# Engineering a nanobody against a Hexamita inflata LSM protein

The target is the LSM domain-containing protein from Hexamita inflata.

Target sequence: MKLLSFLQGLKNQRVKIELKSHYVIEGTVSNVDAYMNVFLLNATIFNNGNELQKVDTIAIRGSTIADVQFSDDFNVDLYLSKAYSKEQAKQK

Starting nanobody, numbered sequentially rather than by an antibody scheme: QVQLQESGGGLVQAGGSLRLSCAASGNTDSIDITGWYRQAPGKEREFVAGIAADMRFSADSVKGRFTISRDNAKNTVYLQMNSLKPEDTAVYYCAADTDDDSPAYWGQGTQVTVSS

The two are predicted to dock like this:
């Protein structure tokens, strides 16, 4: 479940998601549900480096995702520490 | 308990390649996420790349140059670093999160130095 919590922490972050099919979708994470569906806002869909279309919203099934790239200003190390701290607080 | 040991660091010229290894031992079946972090002198530690199941993660600055992979038979995660730049110079740390309440496990780090 650390993977699900990690993905949920990307809420409001701009990401580039490469699918196993090699499509790339760039957009802002609005939600990640309990089934690991990733919802993006203001998304752009690419194939082989070429823009195919822009959509206001898109849902991506977690099982189709090969790579997630996020902005260098997002501190993933700090996020992992925060996720751990939340889990410790729940035990109390 | 999980122990992590990095290897593969060294001195390399800009444009060159290195492959880092992170060998895990102990309760390795409990590992959920394994990642690579780096810390340059005077800077905070930053995320480089991670892997969980068959999903990979990377920072924007290394995408296309660094590739993370895993060999489950050897309990080892690799970071293939290509097209190295002087700004990639840092101590590289392997870290693993487990599917329990334990803190993340960290290796001791391996130095990567990229000369111009």
């Amino acid at each position: 479940m650390k993977l699900l919590s990690f993905l949920q922490g990307l809420k409001n972050q701009r990401v580039k998601i490469e699918l196993k099919s090699h499509y790339v979708i760039e957009g802002t994470v609005s939600n990640v549900d309990a089934y690991m569906n990733v919802f993006l806002l203001n998304a752009t869909i690419f194939n082989n480096g070429n823009e195919l279309q822009k959509v206001d919203t898109i849902a991506i099934r977690g099982s189709t995702i090969a790579d997630v790239q996020f902005s260098d200003d997002f501190n993933v190390d700090l996020y992992l520490s925060k996720a751990y701290s939340k889990e410790q607080a729940k035990q109390k | 308990q999980v122990q992590l040991q990095e290897s593969g660091g060294g001195l390399v010229q800009a444009g060159g390649s290195l492959r880092l290894s992170c060998a895990a031992s102990g309760n390795t079946d409990s590992i959920d996420i394994t990642g690579w972090y780096r810390q340059a002198p005077g800077k905070e530690r930053e995320f480089v790349a991670g892997i969980a199941a068959d999903m990979r993660f990377s920072a924007d600055s290394v995408k296309g140059r660094f590739t993370i992979s895993r060999d489950n038979a050897k309990n080892t995660v690799y970071l293939q670093m290509n097209s190295l730049k002087p700004e990639d110079t840092a101590v590289y740390y392997c870290a693993a999160d487990t599917d329990d309440d334990s803190p993340a496990y960290w290796g001791q780090g391996t130095q990567v130095t990229v000369s111009s």

All structures and binding effects described here are computed predictions that only experiments could confirm.

## 1. M55W and D101Y

The first variant combines two binder replacements, M55W and D101Y. M55, in CDR2, rests against target L7 and I65, while the backbone of D101, in CDR3, hydrogen-bonds to target Y84 and Q88. Predicted binding is reduced, so the starting nanobody remains the working design.

W55 adds contacts with target M36, V38, G62 and V68, and Y101 reaches target Q91. These gains do not explain the decline, and neither replacement can be blamed individually.

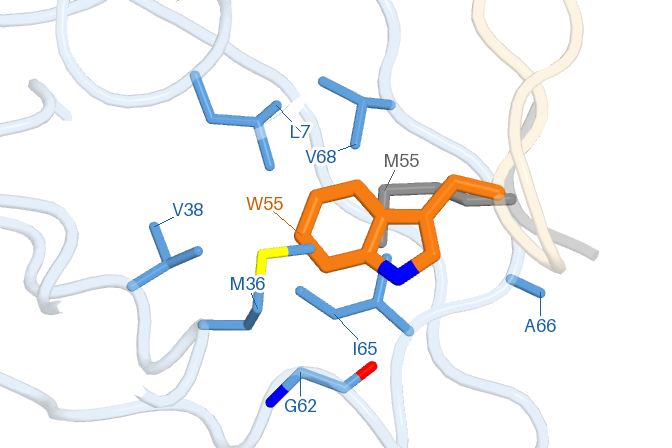
M55W near target L7, M36, G62 and I65, with the old side chain gray, the new one orange and target residues blue. These views use one predicted model apiece and draw its polar contacts as dashes; the description keeps to bonds found in a majority of the models.

## 2. D97Y

D97Y replaces a CDR3 aspartate that forms a salt bridge with target K2. Predicted binding is improved, and D97Y enters the working design.

Y97 lies against target K2 and L80 and hydrogen-bonds to D77. Elsewhere, binder F57 loses touch with target L7, and binder D60 is no longer close to the like-charged target D72. Tyrosine probably suits this mixed surface by offering both a ring for packing and a polar hydroxyl.

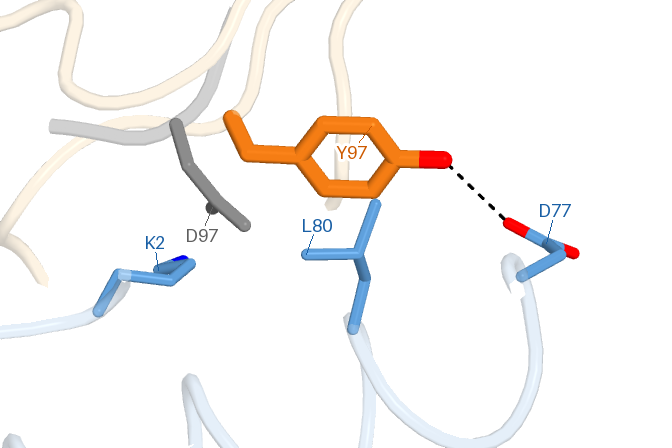
D97Y beside target K2, D77 and L80.

## 3. D99Y

Binder D99, in CDR3, has no steady partner on the target. With D99Y, predicted binding is essentially unchanged, and the replacement is not kept.

Y99 touches target M1, and binder Y37 gains a hydrogen bond to target D77. Chain ends are often mobile, which may make the contact with M1 worth little.

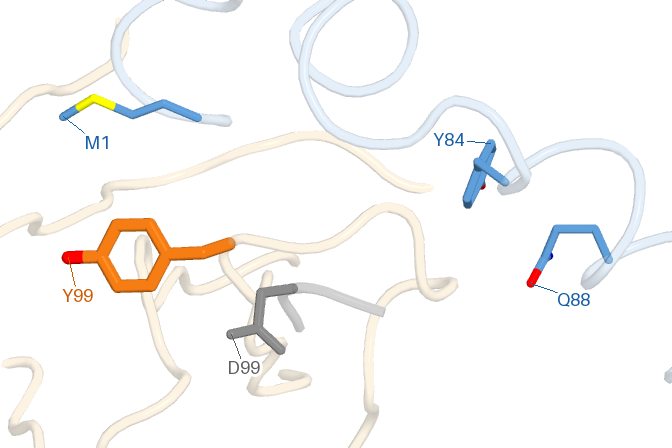
D99Y with target M1, Y84 and Q88.

## 4. F57D

The ring of binder F57, in CDR2, sits among target L3, F6, V68 and F70. F57D greatly reduces predicted binding, and the working design keeps F57.

The variant cannot be placed reliably on the target, so its contacts are unknown. A likely cause is that aspartate removes the ring and brings a charge to a hydrophobic site.

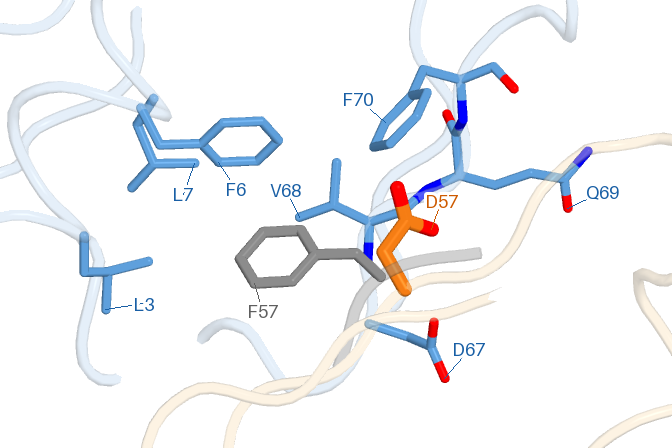
F57D laid onto the earlier design's pose, with target L3, F6, V68 and F70.

## 5. D32E and S58H

This variant pairs D32E in CDR1 with S58H in CDR2. D32 touches target K2, and S58 makes backbone-to-backbone hydrogen bonds with V68 and F70 on a target strand. Together they improve predicted binding, and both are carried forward.

E32 contacts target M1 and K2 and hydrogen-bonds to the K2 backbone. H58 preserves the strand pairing and adds a hydrogen bond to target D67, while binder F57 regains target L7. Either new hydrogen bond could help, but their contributions cannot be separated.

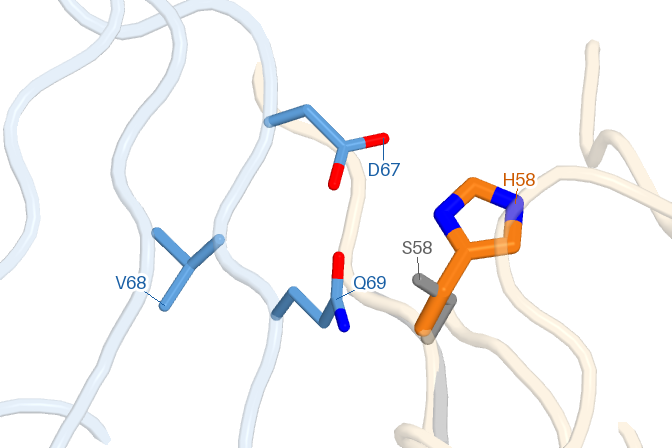
S58H alongside target D67, V68 and Q69.

## 6. F57N

F57N puts a small, neutral amide in place of the binder ring that now touches target L3, F6, L7, V68 and F70. The result is a large reduction in predicted binding, and the variant is dropped.

No dependable binding arrangement emerges. Since asparagine is uncharged, loss of the hydrophobic ring accounts for both this result and F57D better than charge does.

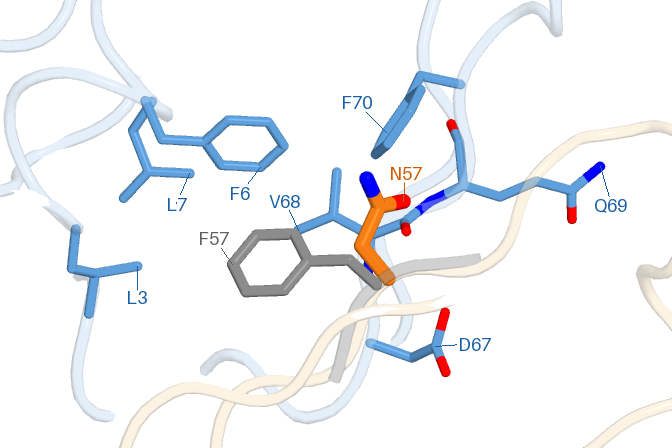
F57N superimposed on the earlier design's pose, near target L3, F6, L7, V68 and F70.

## 7. F57Q

F57Q offers a longer amide to the same hydrophobic cluster around binder F57. Predicted binding is again greatly reduced, so phenylalanine stays.

The modelled complex is too uncertain for contacts to be assigned. An extra methylene apparently cannot make up for a broad nonpolar face.

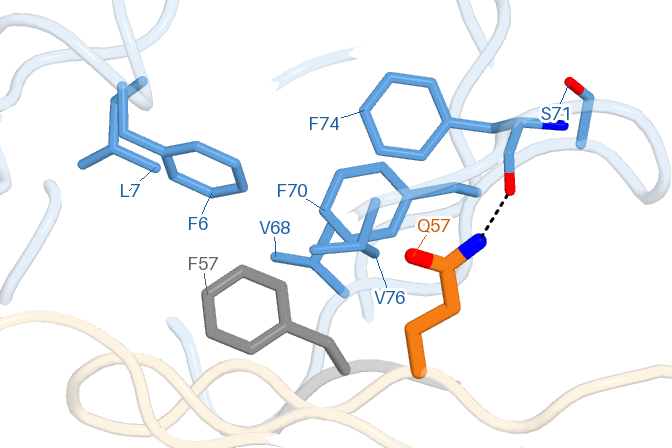
F57Q with target F6, L7, V68, F70 and V76.

## 8. E32V and H58W

Here the binder receives E32V and H58W. E32 touches target M1 and K2 and bonds to the K2 backbone, while H58 bonds to target D67 and pairs with V68 and F70. The combination reduces predicted binding, and neither replacement is adopted.

W58 retains those hydrogen bonds and leans on target D67 and Q69, as binder D60 loses its packing against Q69. V32 touches target K2 and L3 but gives up M1 and the backbone bond. That loss is a plausible cause, although the bulky tryptophan may also contribute.

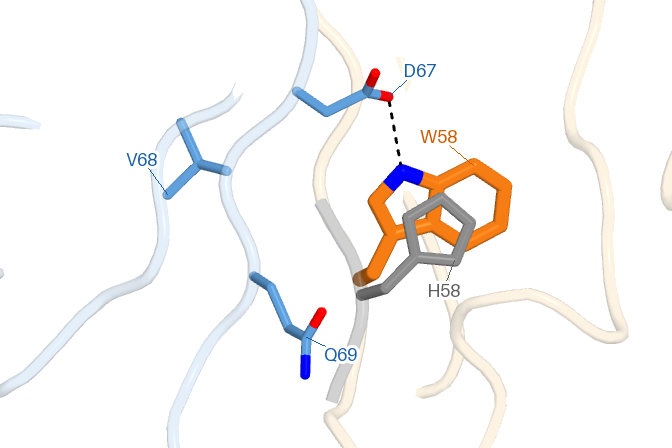
H58W next to target D67, V68 and Q69.

## 9. F57H

F57H substitutes a smaller, more polar aromatic ring where binder F57 meets target L3, F6, L7, V68 and F70. Predicted binding is sharply reduced, leaving the working design as it is.

The variant has no trustworthy placement on the target. This suggests that aromatic character is insufficient without the right size and hydrophobicity.

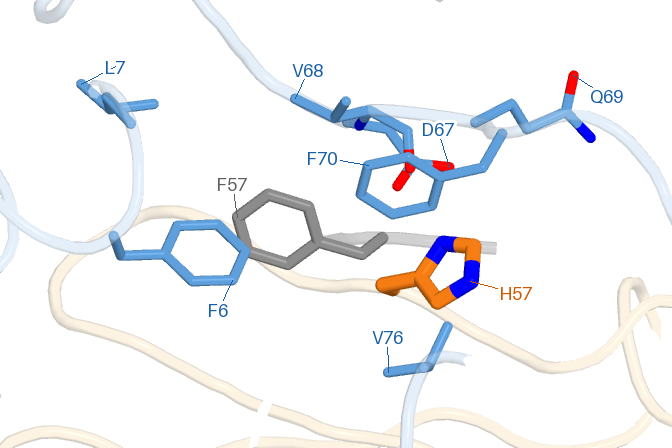
F57H among target F6, L7, V68 and F70.

## 10. E32Y

Binder E32 lies against target M1 and K2 and hydrogen-bonds to the K2 backbone. With E32Y alone, predicted binding is reduced, and glutamate is retained.

Like valine, Y32 touches target K2 and L3 but lacks the M1 contact and the hydrogen bond. A carboxylate probably fits better because backbone NH groups at the start of a helix, as here in the target, tend to need acceptors.

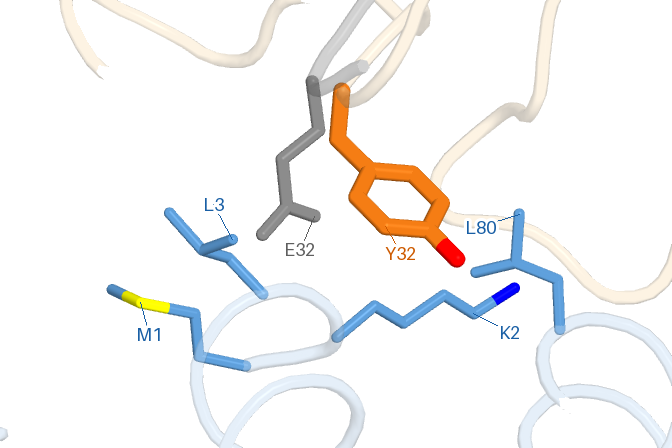
E32Y near target M1, K2, L3 and L80.

## 11. A52V and D100F

A52V enlarges a CDR2 residue that touches target L3, and D100F replaces a CDR3 residue whose backbone bonds to target K2. Predicted binding is greatly reduced, and both are discarded.

V52 still touches target L3, the F100 backbone bonds to target Y84 instead of K2, and binder E32 loses target M1. Crowding at position 52 or a shift in CDR3 could be responsible; this variant cannot distinguish them.

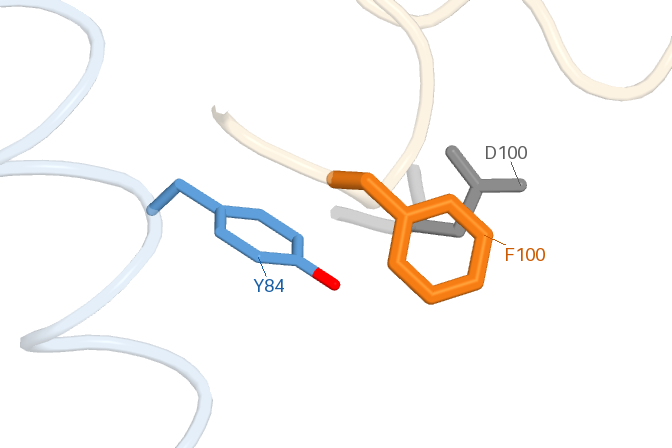
D100F near target Y84, with the old binder laid onto the new pose.

## 12. R56T

Binder R56, in CDR2, pairs through its backbone with target A66 and V68 and rests against D67. R56T improves predicted binding and joins the working design.

T56 keeps the pairing and adds hydrogen bonds to target D67 and the A66 backbone. Binder K63 also gains a salt bridge with target D67. Threonine favors extended strands and holds its hydroxyl near the main chain, which likely reinforces the pairing.

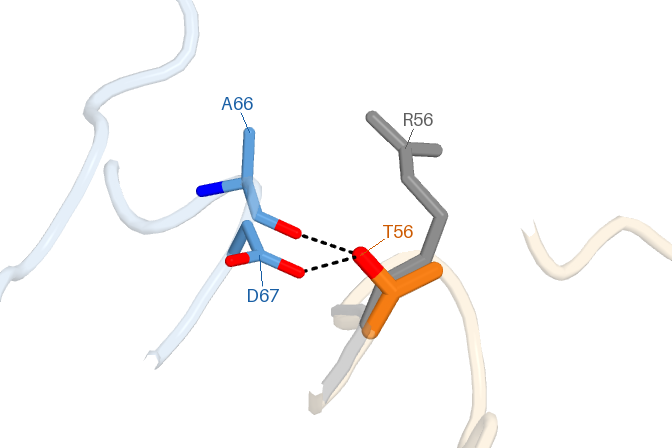
R56T beside target A66 and D67.

## 13. M55L

In the working design, M55 contacts target L3, L7 and I65. After M55L, predicted binding is reduced, so methionine remains.

L55 keeps these partners and also touches target D67, so the contacts offer no clear explanation. A flexible, unbranched side chain may fit here more easily than leucine or the earlier tryptophan.

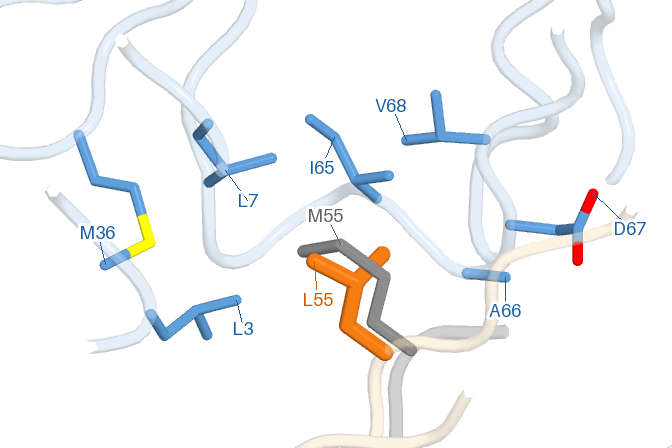
M55L with target L3, L7, I65 and D67.

## 14. D101N

D101N removes the charge from binder D101, which at this stage makes no lasting target contact. Predicted binding stays about the same, and the working design keeps aspartate.

N101 lies against target Y84, but this contact appears to contribute little.

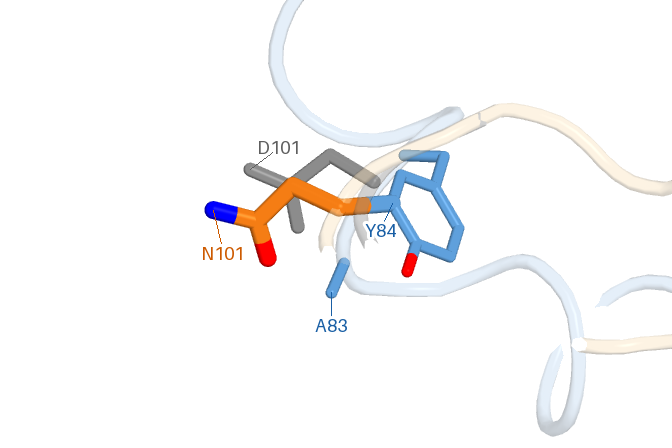
D101N near target A83 and Y84.

## 15. A52L

The methyl group of binder A52 sits against target L3. Extending it with A52L greatly reduces predicted binding, and the replacement is rejected.

L52 reaches target F6 as well as L3, both also partners of binder F57. The larger side chain may crowd this cluster, an interpretation consistent with the variant containing A52V.

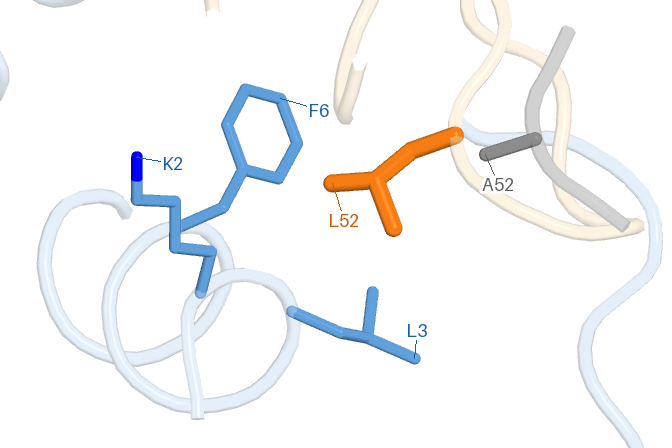
A52L beside target K2, L3 and F6.

## 16. D99G

D99G removes the side chain of binder D99, which only grazes target K2. Predicted binding shows no clear change, and glycine is not carried forward.

G99 makes a backbone-to-backbone hydrogen bond with target M1. Binder D100 gains contacts with target K2, and binder D60 with target S71. Taken with D99Y, this suggests a tolerant position where added contacts count for little.

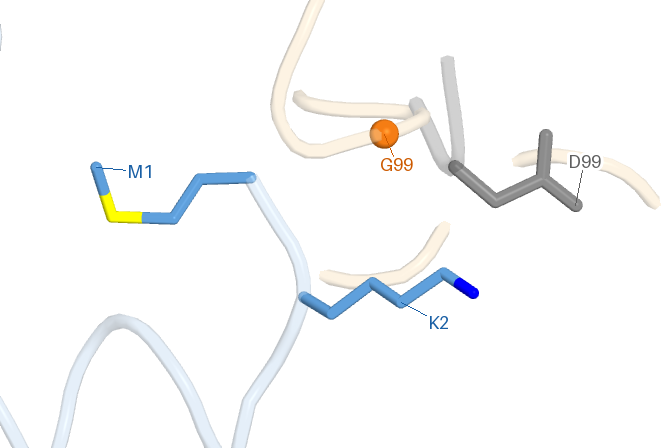
D99G with target M1 and K2, the old binder superimposed on the new pose.

## 17. F57Y

F57Y adds a hydroxyl to the binder ring lying among target L3, F6, V68 and F70. Predicted binding is reduced by a large margin, and F57 stays.

Y57 keeps target F6, V68 and F70 but loses L3, while binder D60 picks up target S71. The hydroxyl probably lacks both room and a polar partner in this hydrophobic site.

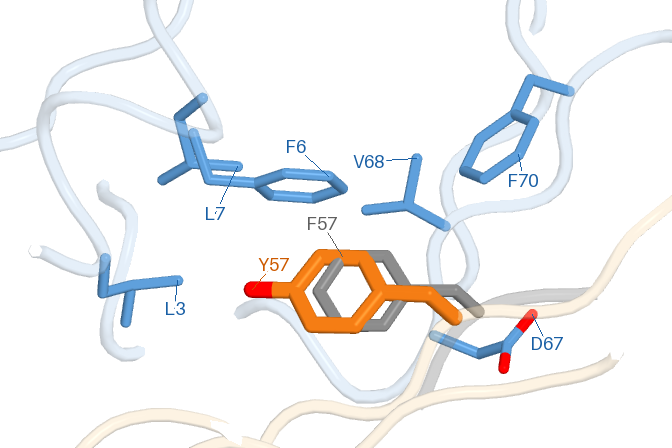
F57Y among target L3, F6, V68 and F70.

## 18. D100E

Binder D100 hydrogen-bonds through its backbone to target K2. D100E leaves predicted binding effectively unchanged and is not adopted.

E100 makes the same bond, presumably because lengthening the acidic side chain scarcely disturbs the main chain.

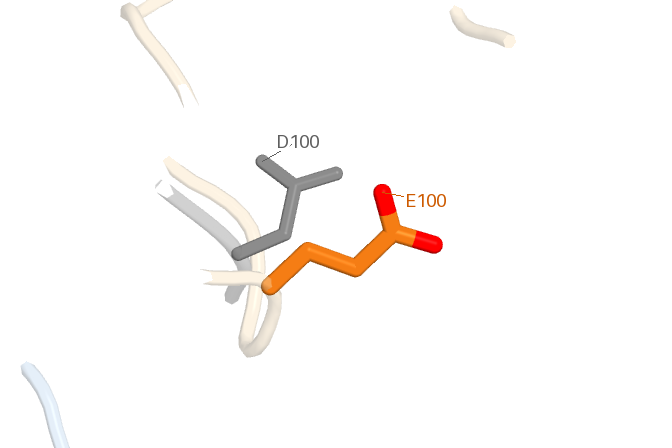
D100E, with no target residue close enough to be drawn.

## 19. I33T

I33T replaces a CDR1 isoleucine nestled against target K2, L3 and L80. Predicted binding is reduced, so I33 is kept.

T33 loses that packing and hydrogen-bonds to the backbone of target M1, while binder D60 gains contact with target S71. The polar bond seems not to repay the lost hydrophobic contact.

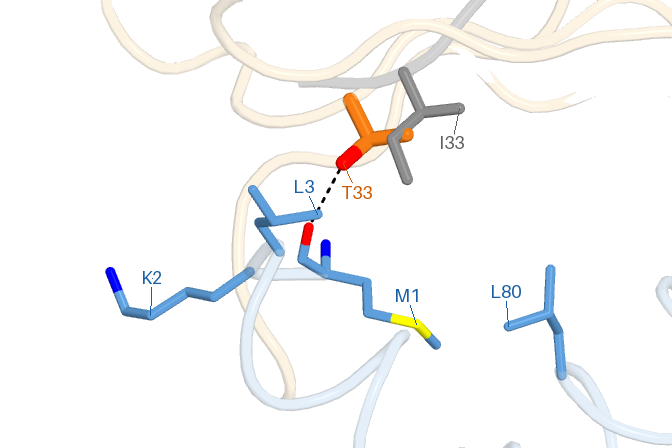
I33T near target M1, K2, L3 and L80.

## The final design

The best design is variant 12, which carries D32E, R56T, S58H and D97Y. Its predicted binding is greatly improved over the starting nanobody, and its interface is modelled with confidence.

Final sequence: QVQLQESGGGLVQAGGSLRLSCAASGNTDSIEITGWYRQAPGKEREFVAGIAADMTFHADSVKGRFTISRDNAKNTVYLQMNSLKPEDTAVYYCAAYTDDDSPAYWGQGTQVTVSS

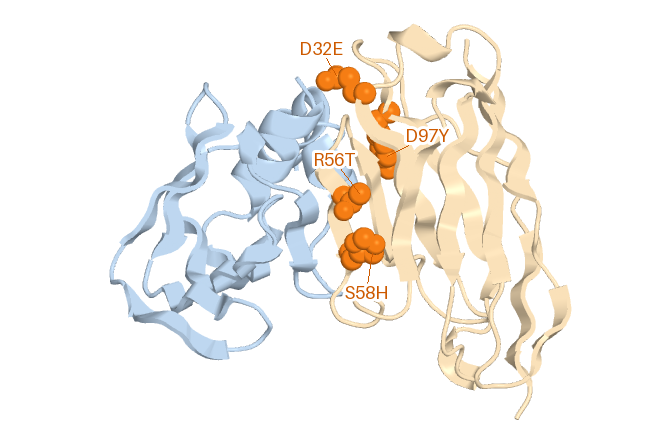
The final complex, with the target pale blue, the binder pale orange and the side chains that differ from the start as orange spheres.

## What this target wants from a binder

The predictions favor a closely fitted hydrophobic center. Binder position 57 calls for phenylalanine against target L3, F6, V68 and F70, since every alternative tried, even tyrosine, greatly reduces predicted binding. Around it, the preferred binder residues are a small A52, a flexible M55 and a nonpolar I33.

Beside this center, the backbones of binder residues 56, 58 and 60 pair with the target strand at A66, V68 and F70. Threonine is favored at 56, where it adds hydrogen bonds. Binder D54 forms a salt bridge with target K20, and binder K63 with target E18 and D67, although no variant tests their importance.

Near the target's helices, tyrosine is favored at binder position 97, and glutamate over tyrosine at 32. Binder H58 is supported only in combination with E32. Single replacements at binder positions 99 to 101 make little difference.

The predictions argue against polar groups at binder positions 57 and 33, extra bulk at 52, and loss of the hydrogen bond from 32. They favor side chains matched to their sites in size and polarity over those that simply touch more of the target.